# Shaping an antibody interface on a TusA family sulfurtransferase

A glutamate sits in a loop near the amino terminus of the target, a TusA family sulfurtransferase from Acetobacteraceae, and both chains of the starting antibody Fv reach toward it. All structures here are computed, and every effect on binding is an estimate that no experiment has checked.

Target sequence: MQRINIAEMPPHDRAIDITGETCPMTFVRTRLALDSLPEGAILLVRLTGTDPRANVPRAAADQGHDLLDMFDLDDGSAVLVIRKGTA

Starting Fv: VH: QVQLVQSGAEVKKPGASVKVSCKASGYKIDVFAINWMRQAPGQGLEWMGWIQQLRNEIKYADKFQGRVTFTLDTSISTAYMELSRLRSDDTAVYYCARFFTFGGERSSYWGQGTLVTVSS VL: DVVMTQSPLSLPVTLGQPASISCRSSQSLLDDDGDTYLHWYLQKPGQSPQLLIYKVSNRASGVPDRFSGSGSGTDFTLKISRVEAEDVGVYYCMQALDDTLTFGQGTKLEIK

The two are predicted to dock like this:
């Protein structure tokens, strides 16, 4: 059962870390996570690199999901906050 | 640069209320919780609760339930903590903070603190 | 409600000597994700608290390697291998497991 530490994380229903992935797995893992979620659910995606930072958010938006935020971490990676849109 | 800047020191009489502001820059406050803590002179840190806009949720520590109110004004990136029915033992430095922990990463950003003195 | 208990509450130390601070929680801080949500903060005189160690043993950015954390479950330790003058302040452990936060009482480190 997923528990959310709201004091220390954005509210979310699922979090994935794709910093170890390269294309196409960055897209595949993100899409699979979103597909597993009901409408309105929040996904956090930790990602890194110029291409994933540009392309993962765009792919999610193109599929009708809401991009709520993307913020940097000290190690050069970022966290993307996505709300699952309507199908 | 993430930064939290709090309003200035205040002197209040018992029975009054105080409202401390915490202005965030360098990130969007509507996604993260803002935590509030206080520290009485010579004493330890005490967590008061958090507010976050993304799911419209607030958590108050039991000790402060009924006397504290957290609000956000996201249009000016500012969080507020209001403590009512002040007593002398509410004299403390009040802090806002944004925490983040995800995988192997953690960040912790604190405001500079706001001294609230409650005396007759 | 998680209770966090620190010892000692006062820690006078000679410069260059090691220091050790204990923190115990009333319940396990291990989460379902396999991480343990115990953090250490230092509040230097006149400053806001600053993060030293997160999730038991990870040093925050800029924290010297003379600081180390260890422990599991309910028992945790912060160690300073050689105390320097800049280490003076109050050390807090903090739990962040659920949607609440709890600080220990603090340990005041002083140079004797």
């Amino acid at each position: 059962m997923q528990r959310i530490n709201i004091a220390e994380m954005p509210p979310h229903d699922r979090a994935i870390d794709i910093t170890g992935e390269t294309c196409p797995m960055t897209f595949v893992r993100t899409r699979l996570a979103l597909d597993s979620l009901p409408e309105g659910a929040i996904l956090l995606v930790r990602l890194t690199g110029t291409d994933p930072r540009a392309n993962v958010p765009r792919a999610a938006a193109d599929q009708g999901h809401d991009l709520l935020d993307m913020f940097d971490l000290d190690d050069g990676s970022a966290v993307l906050v996505i709300r699952k849109g309507t199908a | 640069q993430v930064q939290l800047v709090q309003s200035g020191a205040e002197v209040k009489k018992p029975g009054a209320s105080v409202k401390v502001s915490c202005k965030a820059s360098g990130y969007k406050i509507d996604v993260f919780a803002i935590n509030w803590m206080r520290q009485a002179p010579g004493q330890g840190l005490e967590w008061m609760g958090w507010i976050q806009q993304l799911r419209n949720e607030i958590k108050y520590a039991d000790k402060f339930q009924g006397r504290v109110t957290f609000t956000l004004d996201t249009s000016i990136s500012t969080a507020y903590m209001e403590l009512s029915r002040l007593r002398s033992d509410d004299t403390a430095v009040y802090y806002c903070a944004r925490f983040f922990t995800f995988g192997g990463e953690r960040s912790s950003y604190w405001g500079q603190g706001t001294l609230v003195t409650v005396s007759s | 409600d998680v209770v966090m208990t620190q010892s000692p509450l006062s820690l006078p130390v000679t410069l260059g000597q090691p220091a050790s601070i204990s923190c115990r929680s009333s319940q396990s801080l291990l989460d379902d994700d396999g991480d343990t949500y115990l953090h250490w903060y230092l509040q230097k005189p006149g400053q806001s608290p600053q993060l030293l160690i997160y999730k038991v043993s990870n040093r925050a950015s800029g924290v010297p390697d003379r600081f180390s954390g260890s422990g599991s479950g309910t028992d945790f330790t912060l160690k300073i291998s050689r105390v320097e003058a800049e280490d003076v302040g109050v050390y807090y452990c903090m739990q962040a497991l659920d949607d609440t936060l709890t600080f220990g009482q603090g340990t005041k480190l002083e140079i004797k």

The prefixes H: and L: mark the binder's heavy and light chains, and residues without a prefix belong to the target. Numbering runs sequentially along each chain, without an antibody numbering scheme.

That glutamate, Glu8, begins with hydrogen bonds to H:Thr101 and L:His39 and a salt bridge to H:Arg106. Nearby, H:Trp50 covers Ile6 and Ala7, while H:Phe100 and H:Phe102 reach the strands bearing Phe71 and Val79. Each variant is built on and compared with the template, meaning the best design so far.

## The heavy chain and the target's strands

The variant with asparagine in place of H:Lys28 and glycine in place of H:Thr101 is predicted to bind about as well as the starting design. H:Asn28 keeps the hydrogen bond to the Leu68 backbone and adds one from its own backbone to Asp69. H:Gly101 loses the side-chain hydrogen bond to Glu8 but preserves the backbone pairing. Gain and loss may cancel, and the template stays.

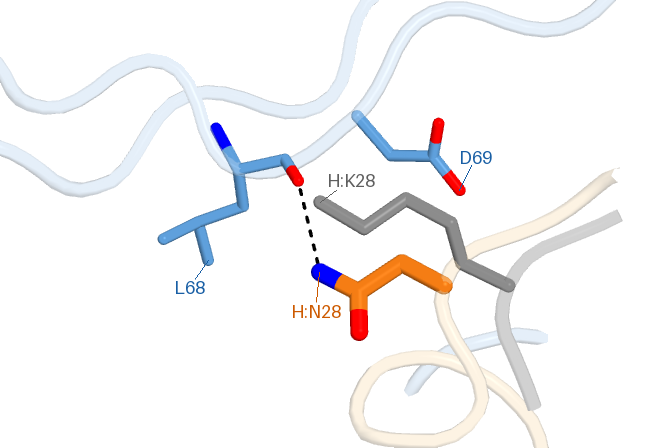
Asparagine in place of H:Lys28 near Leu68 and Asp69, with the old side chain gray, the new one orange and target residues blue. These views use one predicted model apiece and draw its polar contacts as dashes; a bond that most other predictions lack is treated as absent in the text.

With leucine in place of H:Phe100 and proline in place of H:Arg106, the modeled grip on the target tightens. The leucine keeps Phe71 but gives up Pro10 and Leu73, and the proline abandons the Glu8 salt bridge. Meanwhile, hydrogen bonds form between the H:Gly103 backbone and Arg46, and between L:Asp99 and the Ile6 backbone. The third heavy-chain loop may settle more comfortably, though neither substitution can be credited alone. Both enter the template.

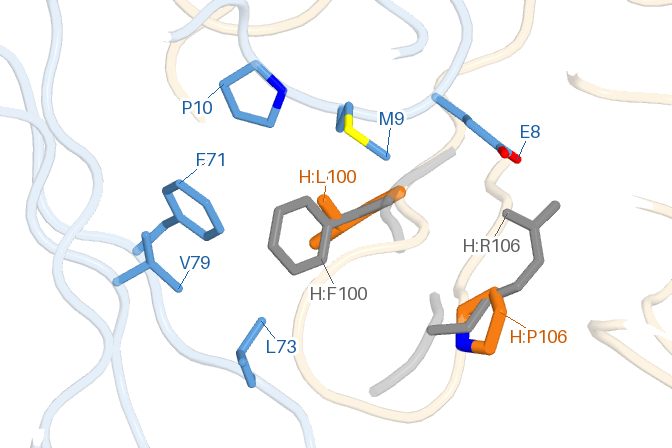
Leucine in place of H:Phe100 and proline in place of H:Arg106, with Glu8, Pro10, Phe71 and Leu73.

Arginine in place of H:Val31, with glutamine in place of L:Asp98, is a predicted regression from the template. H:Arg31 trades Pro10 for Phe71 and forms a salt bridge with Asp69, while L:Gln98 pairs backbones with Asn5. However, H:Lys28 loses Leu68 and Asp69, so the arginine may be displacing a useful neighbor. Neither substitution is kept.

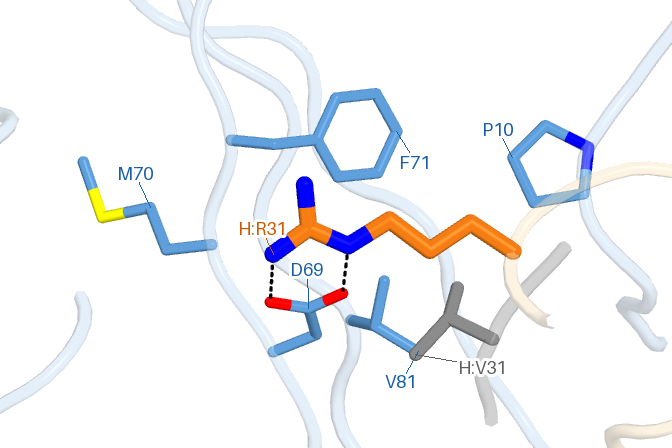
Arginine in place of H:Val31, with Pro10, Asp69 and Phe71.

## Around Pro11 and Glu8

For valine in place of both H:Trp50 and H:Arg55, the predicted outcome is a large loss of affinity. H:Val50 still meets Ile6 and Ala7, but probably fills much less space than the broad tryptophan ring. H:Val55 retains Pro11 without the salt bridge to Asp13, and H:Leu54 slips off Leu68. The two effects cannot be separated, and the template stands.

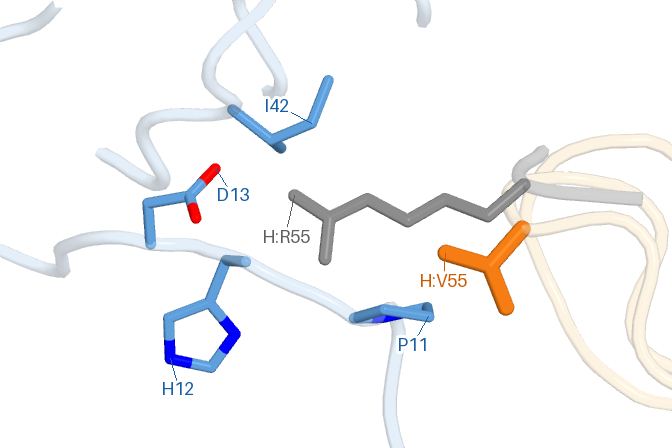
Valine in place of H:Arg55, with Pro11, His12, Asp13 and Ile42.

Against the template, glutamate in place of H:Arg55 with isoleucine in place of L:Tyr37 is predicted to make a poorer binder. H:Glu55 exchanges the Asp13 salt bridge for bridges to Arg3 and Arg83, while L:Ile37, like the tyrosine, only grazes Glu8. Ile6 loses its packing against H:Ala33 and H:Gln52. Charge pairs compete with water and may not repay that loss. The variant is set aside.

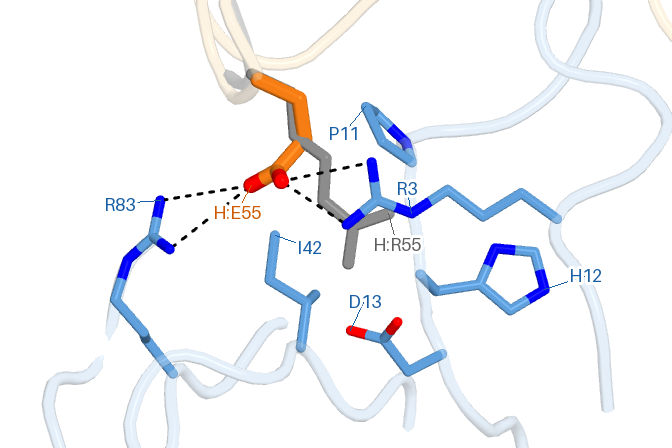
Glutamate in place of H:Arg55, with Arg3, Pro11, Asp13 and Arg83.

Putting isoleucine in place of H:Thr101 and serine in place of L:Ala96 is expected to weaken binding. Isoleucine preserves the packing and backbone pairing with Glu8 but has no hydroxyl to offer it. L:Ser96 supplies a new hydrogen bond to Glu8, so the result hints that donors around this carboxylate are not interchangeable. Neither substitution carries forward.

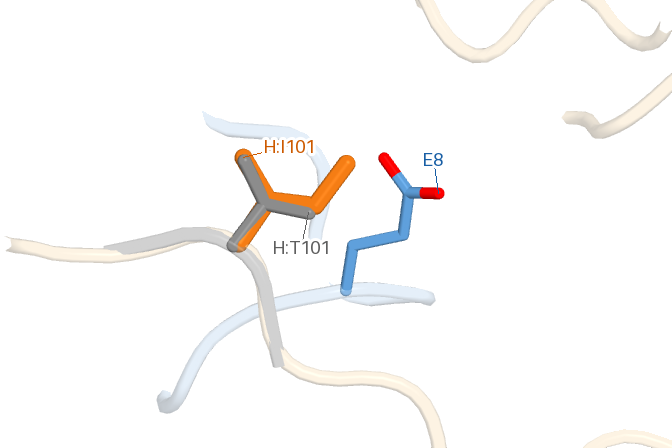
Isoleucine in place of H:Thr101 beside Glu8.

The variant with arginine in place of both H:Asp30 and H:Ser108 is predicted to be better able to bind the target. Neither original residue makes a lasting contact. H:Arg108 now forms a salt bridge with Glu8, which has lacked one since H:Arg106 was replaced. H:Arg30 lies near the like-charged Arg83, making the new bridge the more plausible source of the gain, although it is not tested alone. Both arginines join the template.

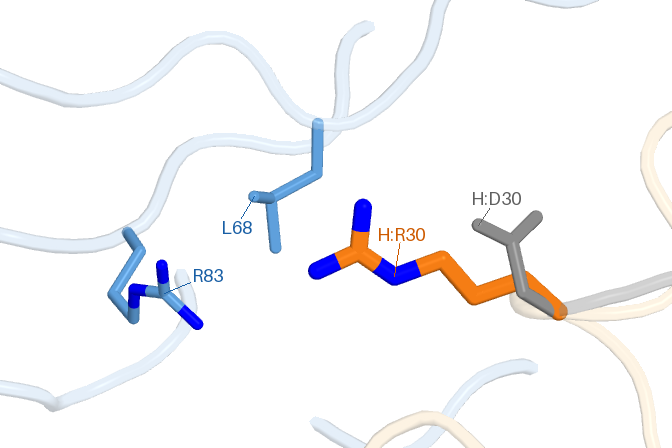
Arginine in place of H:Asp30, with Leu68 and Arg83.

## Along the target's amino-terminal loop

With aspartate in place of L:Ser28 and glutamine in place of L:Leu97, the computed grip neither tightens nor loosens appreciably. L:Asp28 loses a faint contact with Arg3, and L:Gln97 merely brushes Arg3 and Asn5 where leucine rested against Arg3. This edge of the interface appears tolerant. The template is unchanged.

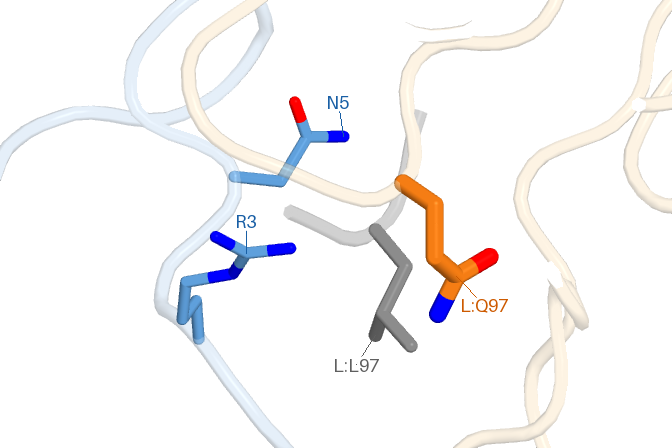
Glutamine in place of L:Leu97, with Arg3 and Asn5.

Arginine in place of H:Glu57, paired with serine in place of L:Ala96, is a predicted step down from the template. H:Arg57 has only the glancing contact with Ile6 that glutamate had. L:Ser96 again donates a hydrogen bond to Glu8, but the one from L:His39 disappears, suggesting that the hydroxyl disturbs an existing arrangement. Both substitutions are dropped.

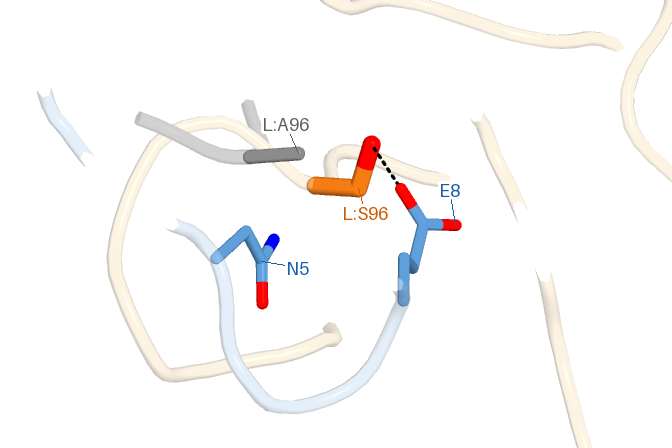
Serine in place of L:Ala96, with Asn5 and Glu8.

For leucine in place of H:Trp50, aspartate in place of H:Gly104 and tyrosine in place of L:Thr100, the prediction is a steep loss of affinity. H:Leu50 still touches Ile6 and Ala7, but H:Ala33 and H:Gln52 lose Ile6. H:Asp104 gives up glycine's slight contacts, and L:Tyr100 loses a backbone hydrogen bond to Asn5. Both variants that shrink H:Trp50 fare badly, which suggests that its bulk matters, though each carries other changes. The template stays.

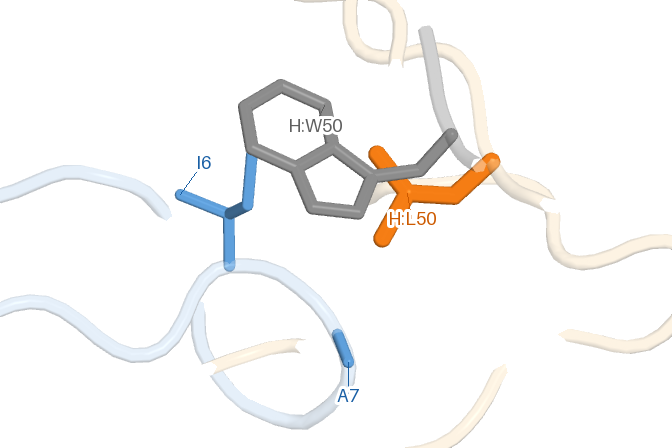
Leucine in place of H:Trp50, with Ile6 and Ala7.

Compared with the template, isoleucine in place of H:Arg55, tyrosine in place of L:Ser28 and serine in place of L:Leu97 are predicted to make a better binder. H:Ile55 forgoes the Asp13 salt bridge and lies against Ile6 as well as Pro11, a nonpolar surface that plausibly suits it. The new light-chain residues make no stable contact, and Arg3, released by them, forms a salt bridge with H:Glu57. Either rearrangement could contribute, and all three substitutions pass into the template.

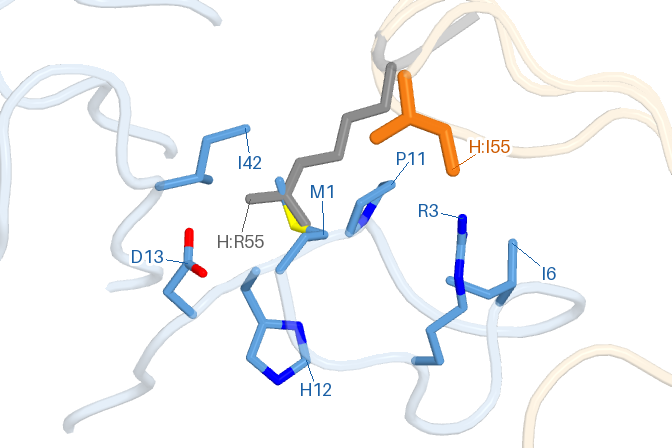
Isoleucine in place of H:Arg55, with Arg3, Ile6, Pro11 and Asp13.

## The third loops of both chains

Introducing asparagine in place of H:Lys28 and histidine in place of H:Phe102 is expected to leave a weaker binder. H:Asn28 adds a hydrogen bond to the Leu68 backbone. H:His102 keeps Met9, Leu44 and Val79 but loses Ala15. Because the asparagine appeared earlier in a neutral variant, suspicion falls on placing a smaller, more polar ring in a hydrophobic pocket. Neither is adopted.

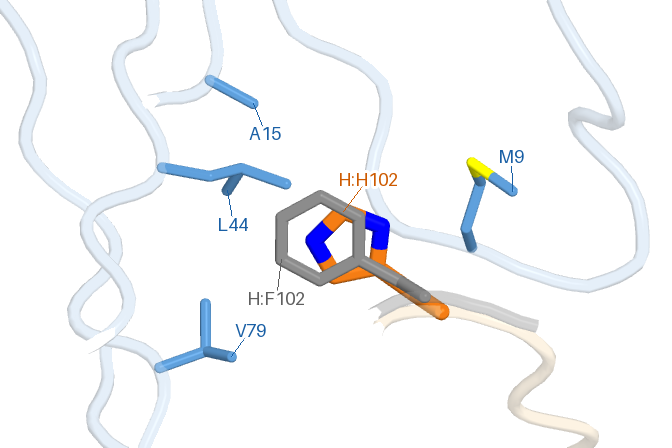
Histidine in place of H:Phe102, with Met9, Ala15, Leu44 and Val79.

The variant with isoleucine in place of H:Val31, phenylalanine in place of H:Leu100 and glycine in place of H:Thr101 is modeled as far less able to bind. H:Ile31 adds Pro10, and H:Phe100 spreads beyond Phe71 to Pro10, Leu73 and Val79. H:Gly101 retains only its backbone bond to Glu8. The extra bulk may strain the fit while the hold on Glu8 thins, so a longer list of neighbors is a poor guide. The template is retained.

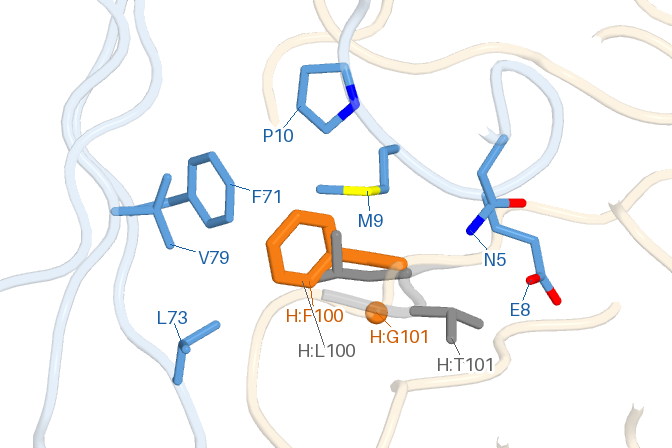
Phenylalanine in place of H:Leu100 and glycine in place of H:Thr101, with Glu8, Pro10, Phe71, Leu73 and Val79.

With isoleucine in place of H:Phe99 and valine in place of L:Met94, the predicted grip loosens. H:Ile99 still rests against Glu8, while L:Val94 loses methionine's marginal contact with it. Farther off, L:Asp98 loses its backbone pairing with Asn5 and Ile6. The larger original side chains may support the loops where the two chains meet, and both remain in the template.

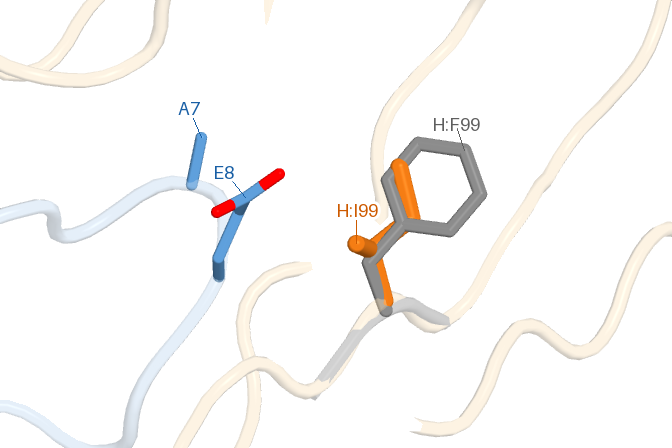
Isoleucine in place of H:Phe99, with Ala7 and Glu8.

Glycine in place of H:Thr101, with proline in place of L:Thr100, is a severe predicted regression. The variant cannot be placed reliably on the target, so contacts cannot explain the result. Glycine removes the hydroxyl that engages Glu8, and proline could distort the light-chain loop. Since the same glycine was tolerated in the first variant, any cost it carries seems to depend on context. The pair is discarded.

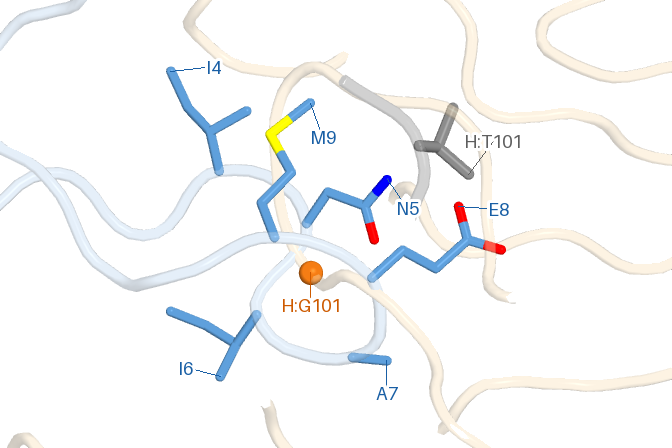
Glycine in place of H:Thr101, with the variant laid onto the template's pose beside Ile4 through Met9.

For alanine in place of H:Arg108 and isoleucine in place of L:Asp99, the computed outcome is a loss of affinity. Alanine removes the Glu8 salt bridge, while L:Ile99 skims Arg3 and Ile6 much as aspartate does. The result supports a role for the bridge, although L:Asp32 also loses Ile4 and L:Asp98 loses its backbone bond to Ile6. The template holds.

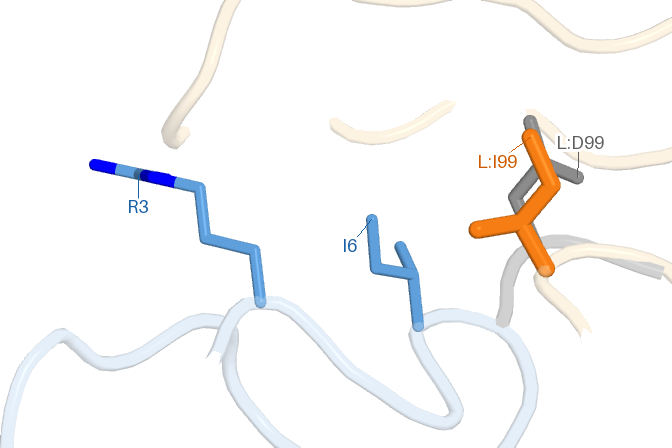
Isoleucine in place of L:Asp99, with Arg3 and Ile6.

Against the template, glutamine in place of H:Glu57, phenylalanine in place of H:Leu100 and serine in place of L:Ala96 are predicted to make a much poorer binder. Neutral H:Gln57 loses the Arg3 salt bridge. H:Phe100 again spreads over Pro10, Leu73 and Val79, and L:Ser96 hydrogen bonds to Asn5 and Glu8, but H:Ile55 comes away from Ile6 and L:Asp31 from Ile4. The additions may unsettle the fit along the target's loop. None is kept.

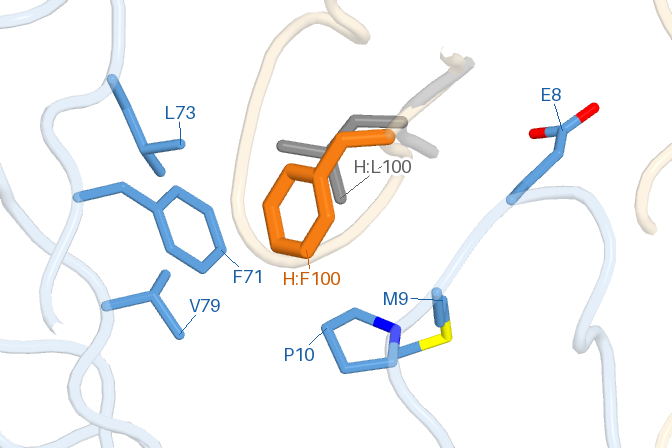
Phenylalanine in place of H:Leu100, with Pro10, Phe71, Leu73 and Val79.

## The whole interface

The best design overall carries H:Arg30, H:Ile55, H:Leu100, H:Pro106, H:Arg108, L:Tyr28 and L:Ser97. It is predicted to bind far better than the starting Fv, and its interface is modeled with confidence.

Final Fv: VH: QVQLVQSGAEVKKPGASVKVSCKASGYKIRVFAINWMRQAPGQGLEWMGWIQQLINEIKYADKFQGRVTFTLDTSISTAYMELSRLRSDDTAVYYCARFLTFGGEPSRYWGQGTLVTVSS VL: DVVMTQSPLSLPVTLGQPASISCRSSQYLLDDDGDTYLHWYLQKPGQSPQLLIYKVSNRASGVPDRFSGSGSGTDFTLKISRVEAEDVGVYYCMQASDDTLTFGQGTKLEIK

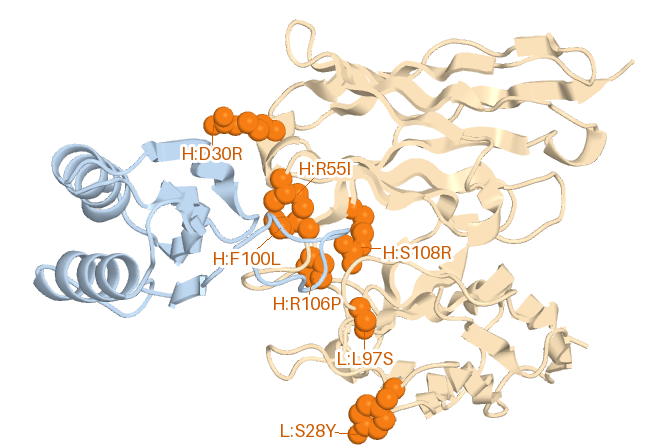
The final complex, with the target pale blue, the binder pale orange and side chains that differ from the start as orange spheres.

The predictions favor a binder that surrounds Glu8 with a positive charge from H:Arg108, hydrogen bonds from H:Thr101 and L:His39, and packing from aromatic H:Phe99 and small L:Ala96. Along the same target loop, they favor the broad ring of H:Trp50 over Ile6 and Ala7, nonpolar H:Ile55 against Ile6 and Pro11, acidic H:Glu57 facing Arg3, and backbone pairing from L:Asp98. Toward the strands, they prefer the modest bulk of H:Leu100 on Phe71 and the hydrophobic ring of H:Phe102 among Met9, Ala15, Leu44 and Val79.

Because the substitutions come in groups, each preference is an inference. Taken together, the predictions argue against shrinking H:Trp50 or H:Phe99, enlarging H:Val31 or H:Leu100, making H:Phe102 polar, or adding a hydroxyl at L:Ala96. They favor keeping both the charged and the hydrogen-bonding partners of Glu8, with well-fitted nonpolar side chains on either side.